The target is the purine-binding chemotaxis protein CheW from Sphaerotilus: MPDPAHQYLRFALGLGRYTVDLARVKEILEIGPLTPVPMMPSFVRGVMNLRGAVVPVIDLGDRLGLGVASIGRRSCIVMVDLAVQTRDELPPMGVLVDAVDEVVDARAADHEPVPPLGTEVDPRYLRSLVRVRGVATPELDLPAVLDPAALAHAMVASTCRR

The starting binder is this nanobody, numbered sequentially along its chain: QVQLQESGGGSVQAGGSLRLSCVASGSISSLSALDWYRQAPGKQRELVAGINRQGRIEYGDFVKGRFTISRDNAKNTVYLQMDSLKPEDTAVYYCAAEQFVSPTSFESYWGHGTQVTVSS

Structure prediction before any mutation:
Amino acid sequence: MPDPAHQYLRFALGLGRYTVDLARVKEILEIGPLTPVPMMPSFVRGVMNLRGAVVPVIDLGDRLGLGVASIGRRSCIVMVDLAVQTRDELPPMGVLVDAVDEVVDARAADHEPVPPLGTEVDPRYLRSLVRVRGVATPELDLPAVLDPAALAHAMVASTCRR
Amino acid sequence: QVQLQESGGGSVQAGGSLRLSCVASGSISSLSALDWYRQAPGKQRELVAGINRQGRIEYGDFVKGRFTISRDNAKNTVYLQMDSLKPEDTAVYYCAAEQFVSPTSFESYWGHGTQVTVSS
Repeated sequence: MPDPAHQYLRFALGLGRYTVDLARVKEILEIGPLTPVPMMPSFVRGVMNLRGAVVPVIDLGDRLGLGVASIGRRSCIVMVDLAVQTRDELPPMGVLVDAVDEVVDARAADHEPVPPLGTEVDPRYLRSLVRVRGVATPELDLPAVLDPAALAHAMVASTCRR
Repeated sequence: QVQLQESGGGSVQAGGSLRLSCVASGSISSLSALDWYRQAPGKQRELVAGINRQGRIEYGDFVKGRFTISRDNAKNTVYLQMDSLKPEDTAVYYCAAEQFVSPTSFESYWGHGTQVTVSS
């Protein structure tokens, strides 16, 4: 019996390609108007109204140090679920990506450990490397990237750089 | 299933014009991007122009204002007006489309291509 494949969403941030566990993806939305939030770092791109709820939108590339996204024809918002072993429901969040490419299947053998150096994104934000058609593609650790404490630290650092 | 049908290709002298059309049909719910790519023999496929449902447009660097993309959402049709054509524009031009049908289903579609030949 073959091992079941696990599914990942592959997407673009700038010239790079990244993956996230598809189980974290609630829906993918066309980008619409965002309301800026004053006094926030650039990676908090704004808020949107989603079926009556106010949802923050994070510029994922900017959050990872890859540069502020230019919204283009393939830009979209990936709605993500960050609830992990919590009794309280976390609010929904959207992440802005430059394009969504595909859903890929990967088995345990297709994963490699994150190297300690040499990745464009800080290894603490990566869960693994997923080999997609022979190319090692970083898997983001969304809870680490979007953790409220980690975002608070990044907001302090961004403000000091003004 | 989504089918893409290109039309409008052909032969033209340098400096001439052609207008390509691509009609999307089938099980379409919401096509996000409709694009034109081209591929000359022995070369990689490259973006010519793309337009999304909201009208955001991107052109390949080589276009330099010579081509204009437009989209009729009611007809699920994308057009490429090609002016000031050069022999290096000779290629097969492909229509491409993207559609998300659910978080677990992402679909990308390609037409069969239409030949554009520009003679000097």

All structures here are models, and every statement about binding is a prediction drawn from a modeled interface, not a measurement.

What do G50S and Q54Y do in the nanobody's CDR2? Predicted affinity falls sharply. Gln54 had hydrogen-bonded to the target's Glu30 and Ile31 backbone, while Gly50 grazed its Arg73. The variant cannot be placed reliably, so its contacts offer no explanation. The starting nanobody remains the template for further mutations.

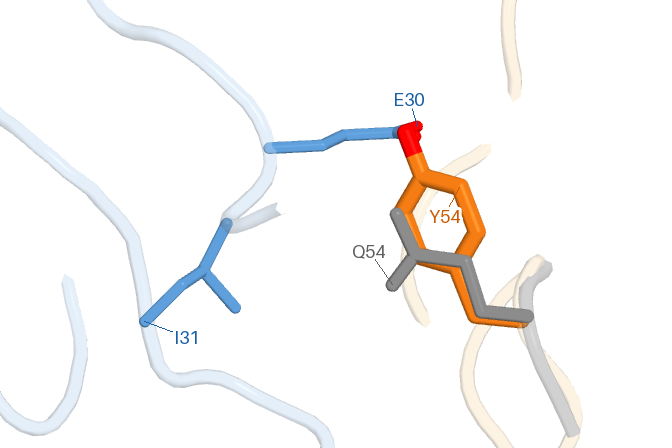
Q54Y near target Glu30 and Ile31, overlaid on the earlier pose, with the old side chain gray, the new one orange and the target's residues blue. The close-ups each come from a single predicted structure, whose polar contacts are dashed; the description keeps to bonds found in a majority of the models.

How do E58D in CDR2 and F100Q in CDR3 fare? They are predicted to boost binding, and this design becomes the template. The shorter Asp58 keeps the salt bridge and backbone hydrogen bond to target Arg73, adding contact with neighboring Gly72. Gln100 trades nonpolar contact with target Ile28 and Val100 for a hydrogen bond to the Ile28 backbone. The binder's Tyr37 and Pro103 also gain hydrogen bonds, so the benefit may be shared.

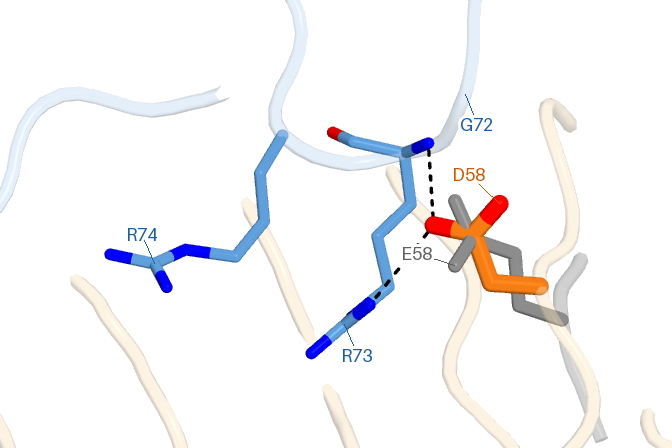
E58D beside target Gly72, Arg73 and Arg74.

What follows from R56Y in CDR2 and P103R in CDR3? Predicted affinity rises, and both mutations join the template. Tyr56 extends arginine's contact with target Ile71 and Gly72 to Ile31. Arg103 hydrogen-bonds to the target's Val25 backbone, whereas proline bonded to Ile28. The binder's Leu31 also settles against target residues 28–30, although its Gln54 loses a hydrogen bond.

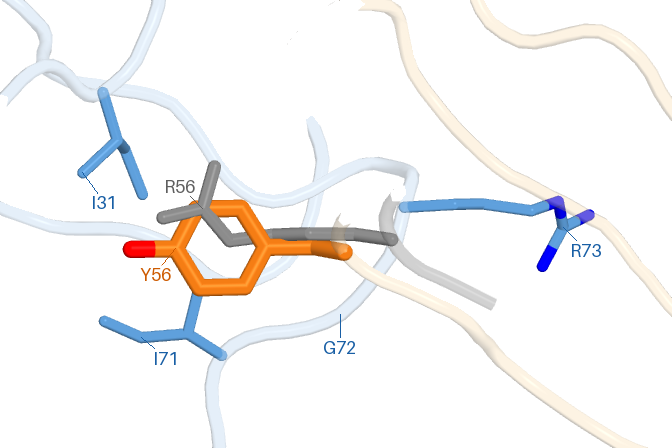
R56Y with target Ile31, Ile71, Gly72 and Arg73.

What about L31K, A33E and D35E in CDR1, together with Y56L? The design scores far below the template. Lys31 loses leucine's contact with target residues 28–30, and Leu56 no longer reaches target Ile31 or Ile71. Both new glutamates form salt bridges with target Arg73, but the binder's Tyr37 and Leu47 lose hold of it. Extra acid may simply displace that arginine's other partners.

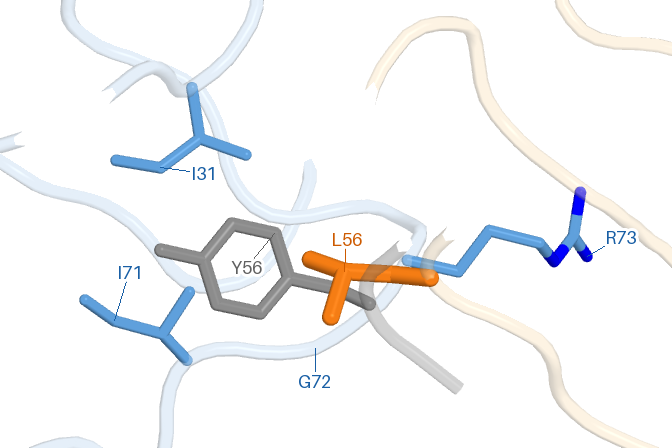
Y56L with target Ile31, Ile71, Gly72 and Arg73.

How does the template respond to S30L in CDR1 and F106I in CDR3? Predicted affinity drops steeply. Phe106 rested against target Ile28 and Val100, but isoleucine only brushes Val100, and Leu30 loses serine's faint contact with target Glu30. Lost nonpolar contact is a plausible cause.

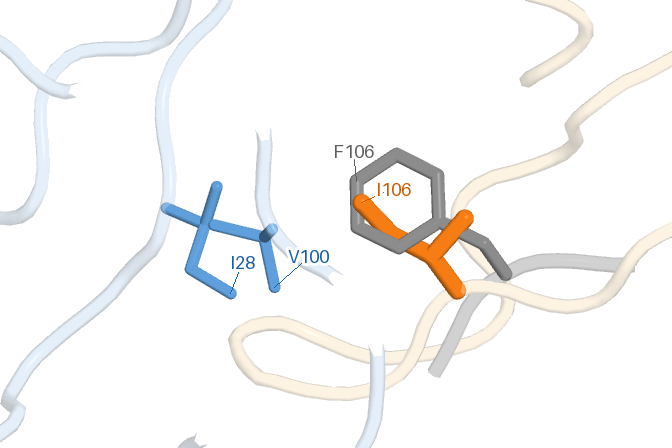
F106I near target Ile28 and Val100.

What happens when D35Q and D58Y accompany the CDR3 mutations T104V and F106L? The combination is predicted to be very harmful, and no dependable complex emerges. Both aspartates had formed salt bridges with target Arg73, which neutral replacements cannot do. Thr104 had touched target Leu22 and Val103, so four interface positions change at once.

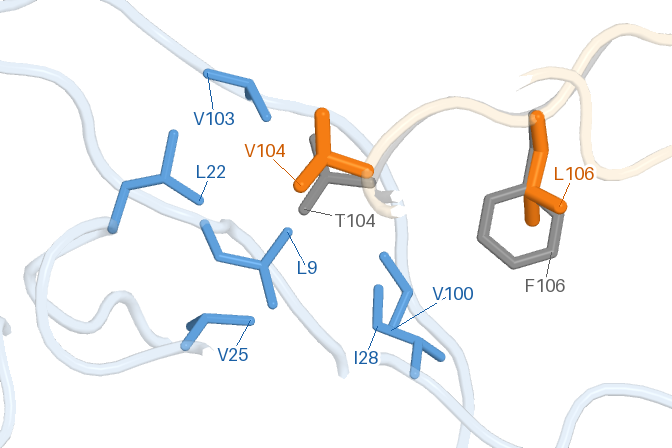
T104V and F106L overlaid on the earlier pose, near target Leu9, Leu22, Val25, Ile28, Val100 and Val103.

And if T104V and F106L come with S32R and Y56N instead? This design scores above the template and replaces it. In CDR1, Arg32 hydrogen-bonds to the target's Leu29 backbone and lies against Glu30, where serine had no steady contact. Asn56 retains target Ile71 and Gly72, Val104 retains Leu22, and Leu106 retains Val100. The binder's Arg103 now meets target Glu27 and pairs backbones with Ile28, while its Leu31 disengages. Since the two CDR3 mutations are tolerated here, the previous result probably reflects the aspartate replacements.

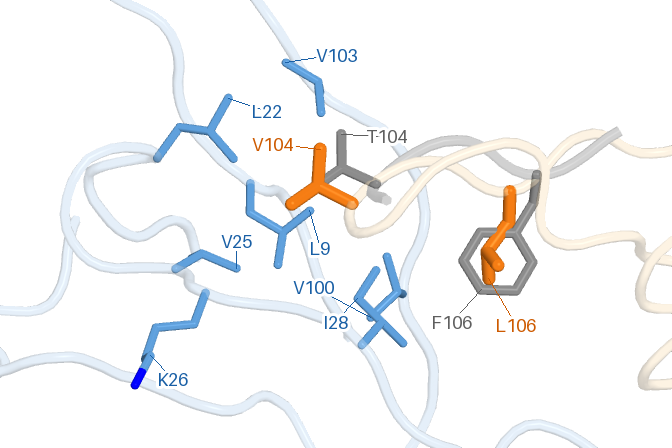
T104V and F106L among target Leu9, Leu22, Val25, Lys26, Ile28, Val100 and Val103.

What is the effect of R32V and R103G? They are predicted to diminish binding greatly. Val32 still touches target Glu30 but loses the hydrogen bond to Leu29. Gly103 gives up target Glu27 and the backbone pairing with Ile28, perhaps because glycine loosens the loop.

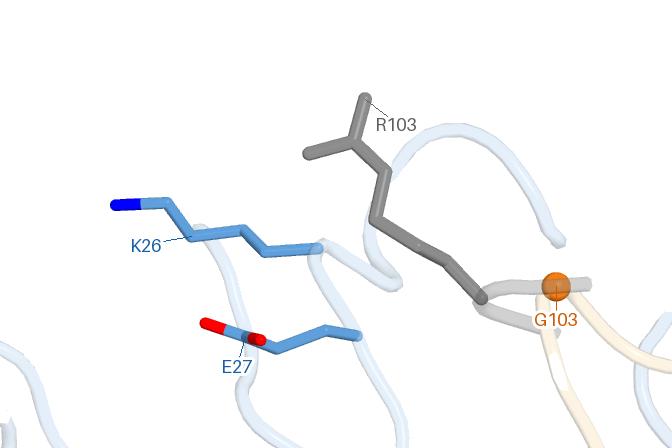
R103G beside target Lys26 and Glu27.

Where do G50S and L106V lead? Predicted affinity plunges, and the model finds no trustworthy pose. Leu106 had contacted target Val100. Both designs carrying Ser50 have ended this way, hinting that there is little room beside target Arg73, though neither tests that mutation alone.

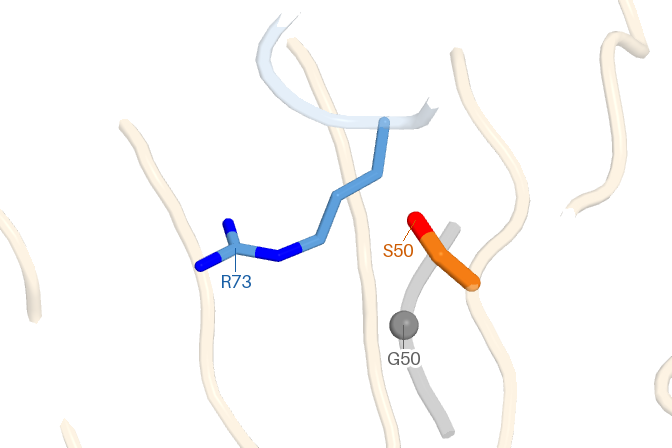
G50S beside target Arg73.

How does N52D in CDR2 combine with Q100L, R103Q and S105I in CDR3? The result scores well below the template. Asp52 and Leu100 still touch target Arg73 and Ile28, respectively, but each loses its hydrogen bond to the backbone there. Gln103 preserves arginine's contacts, and Ile105 makes no lasting ones. The missing hydrogen bonds are likely contributors.

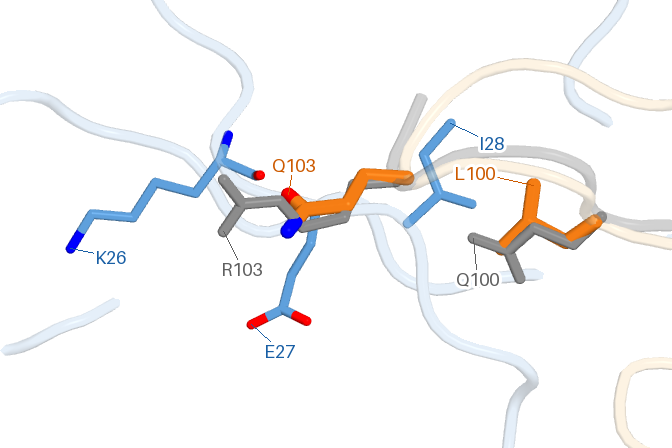
R103Q and Q100L near target Lys26, Glu27 and Ile28.

What comes of N52M, R53Y, D58V and V104A? Predicted affinity falls a long way, and the nanobody docks differently. Tyr53 and Val58 forfeit salt bridges to target Glu30 and Arg73. Met52 moves from target Arg73 to Arg74 and Asp101, and Ala104 from Leu22 to Ser70. The polar CDR2 contacts may have been holding the original orientation.

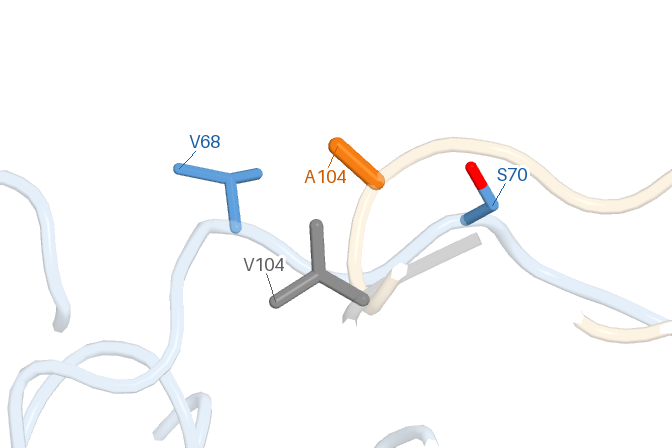
V104A near target Val68 and Ser70, with the old binder overlaid on the new pose.

How do R32Y and the CDR2 mutation I51R compare with the template? They are predicted to diminish binding. Tyr32, like valine earlier, keeps contact with target Glu30 without bonding to the Leu29 backbone. Position 51 only skims target Arg73 either way, so the contacts point toward position 32.

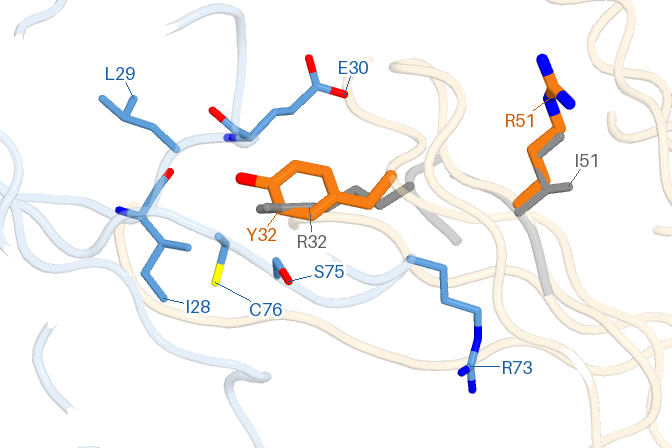
R32Y and I51R with target Ile28, Leu29, Glu30, Arg73, Ser75 and Cys76.

What does N56Y do alongside S108T in CDR3? Predicted affinity holds about level, and the template stays. Tyr56 again reaches target Ile31, while position 108 remains off the interface. That extra aromatic contact apparently adds little.

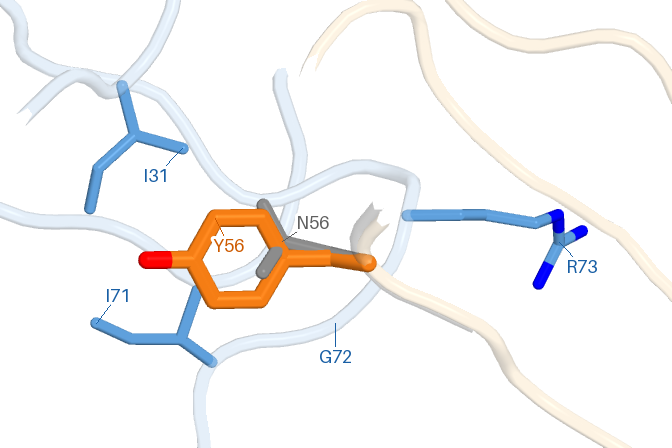
N56Y with target Ile31, Ile71, Gly72 and Arg73.

What if A33T and L34V in CDR1 join Q99R and S108T in CDR3? The set is predicted to be harmless but no improvement, and is not kept. Thr33 touches target Arg73 as alanine did, and the other three positions have no steady contact before or after. The binder's Asn56 lets go of target Ile71 at no evident cost.

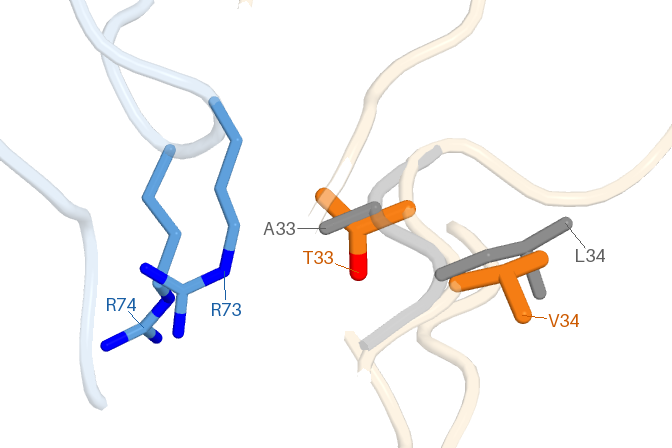
A33T and L34V near target Arg73 and Arg74.

Do A33I and S105G make a difference? The design scores about the same as the template, which stands. Ile33 reaches target Arg74 as well as Arg73, and Gly105 sheds only marginal contacts with target Ile28 and Val103. Position 33 seems to accept several uncharged side chains.

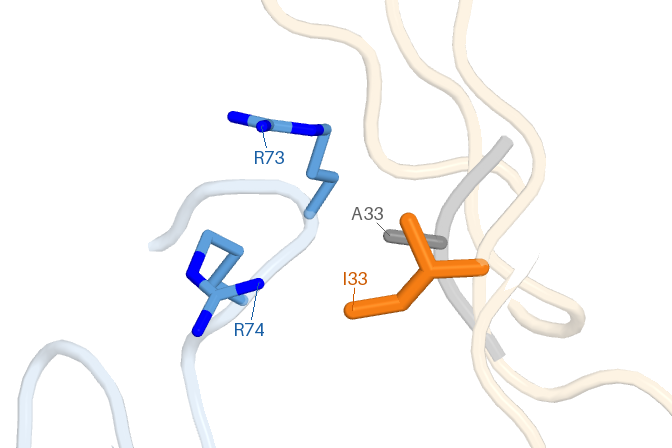
A33I beside target Arg73 and Arg74.

What happens with D58T and Q100L? The pair is predicted to be harmful. Thr58 keeps the hydrogen bond to the target's Arg73 backbone but loses the salt bridge and the Gly72 contact. Leu100 again touches target Ile28 without bonding to it. Either loss could be responsible.

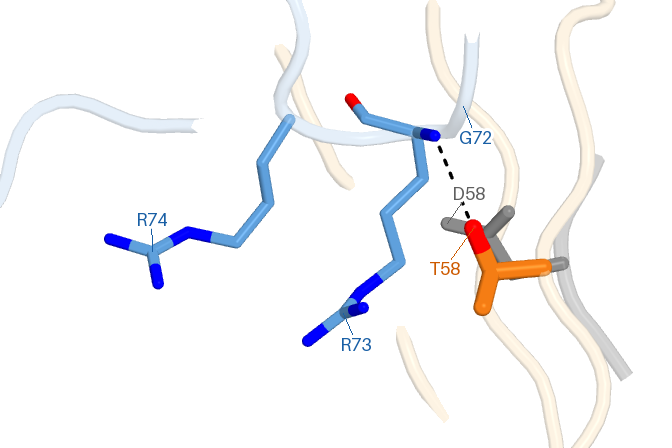
D58T beside target Gly72, Arg73 and Arg74.

How do R32G, D35G, I51L and the CDR3 mutation E98D play out? Predicted affinity falls heavily. Gly32 loses the hydrogen bond to target Leu29, and Gly35 the salt bridge to target Arg73. Asp98 maintains glutamate's salt bridge with target Arg74, and Leu51 stays peripheral, so the glycines are the likelier cause.

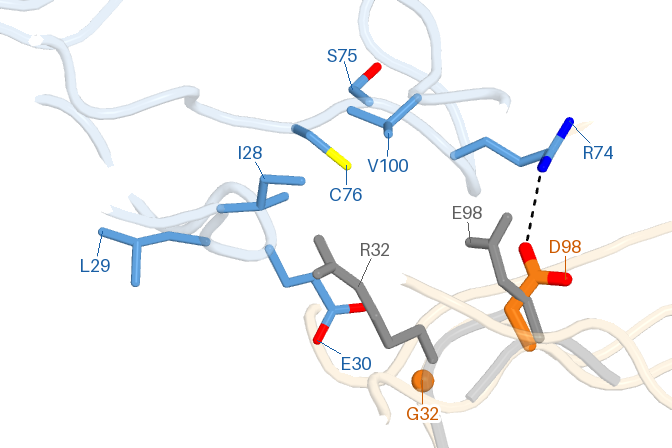
R32G and E98D with target Ile28, Leu29, Glu30, Arg74, Ser75, Cys76 and Val100.

The best design carries S32R, R56N, E58D, F100Q, P103R, T104V and F106L, and its predicted affinity is far above that of the starting nanobody: QVQLQESGGGSVQAGGSLRLSCVASGSISSLRALDWYRQAPGKQRELVAGINRQGNIDYGDFVKGRFTISRDNAKNTVYLQMDSLKPEDTAVYYCAAEQQVSRVSLESYWGHGTQVTVSS

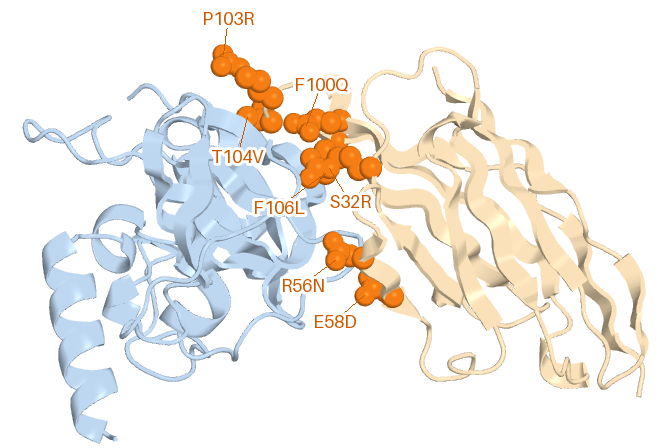
The final complex, with the target pale blue, the binder pale orange and side chains that differ from the start as orange spheres.

The predictions favor a binder that surrounds CheW's Arg73, with aspartates at 35 and 58 for salt bridges, Tyr37 and Asn52 for hydrogen bonds, and Ala33 and Leu47 for close contact. On either side, the binder's Glu98 pairs with target Arg74 and its Arg53 with target Glu30.

They also favor hydrogen bonds to the backbone of the target's strand at Ile28 and Leu29, supplied by the side chains or backbone of binder Arg32, Gln100 and Arg103. The binder's Val104 and Leu106 provide nonpolar cover for target Leu22 and Val100. Position 56 accepts asparagine or tyrosine, and position 33 takes alanine, threonine or isoleucine.

Because mutations always came in groups, the cautions are inferences. The predictions weigh against neutralizing binder positions 35 or 58, crowding more acid around target Arg73, replacing Arg32 or Gly50, placing leucine at 100 or glycine at 103, and using the β-branched isoleucine or valine at 106.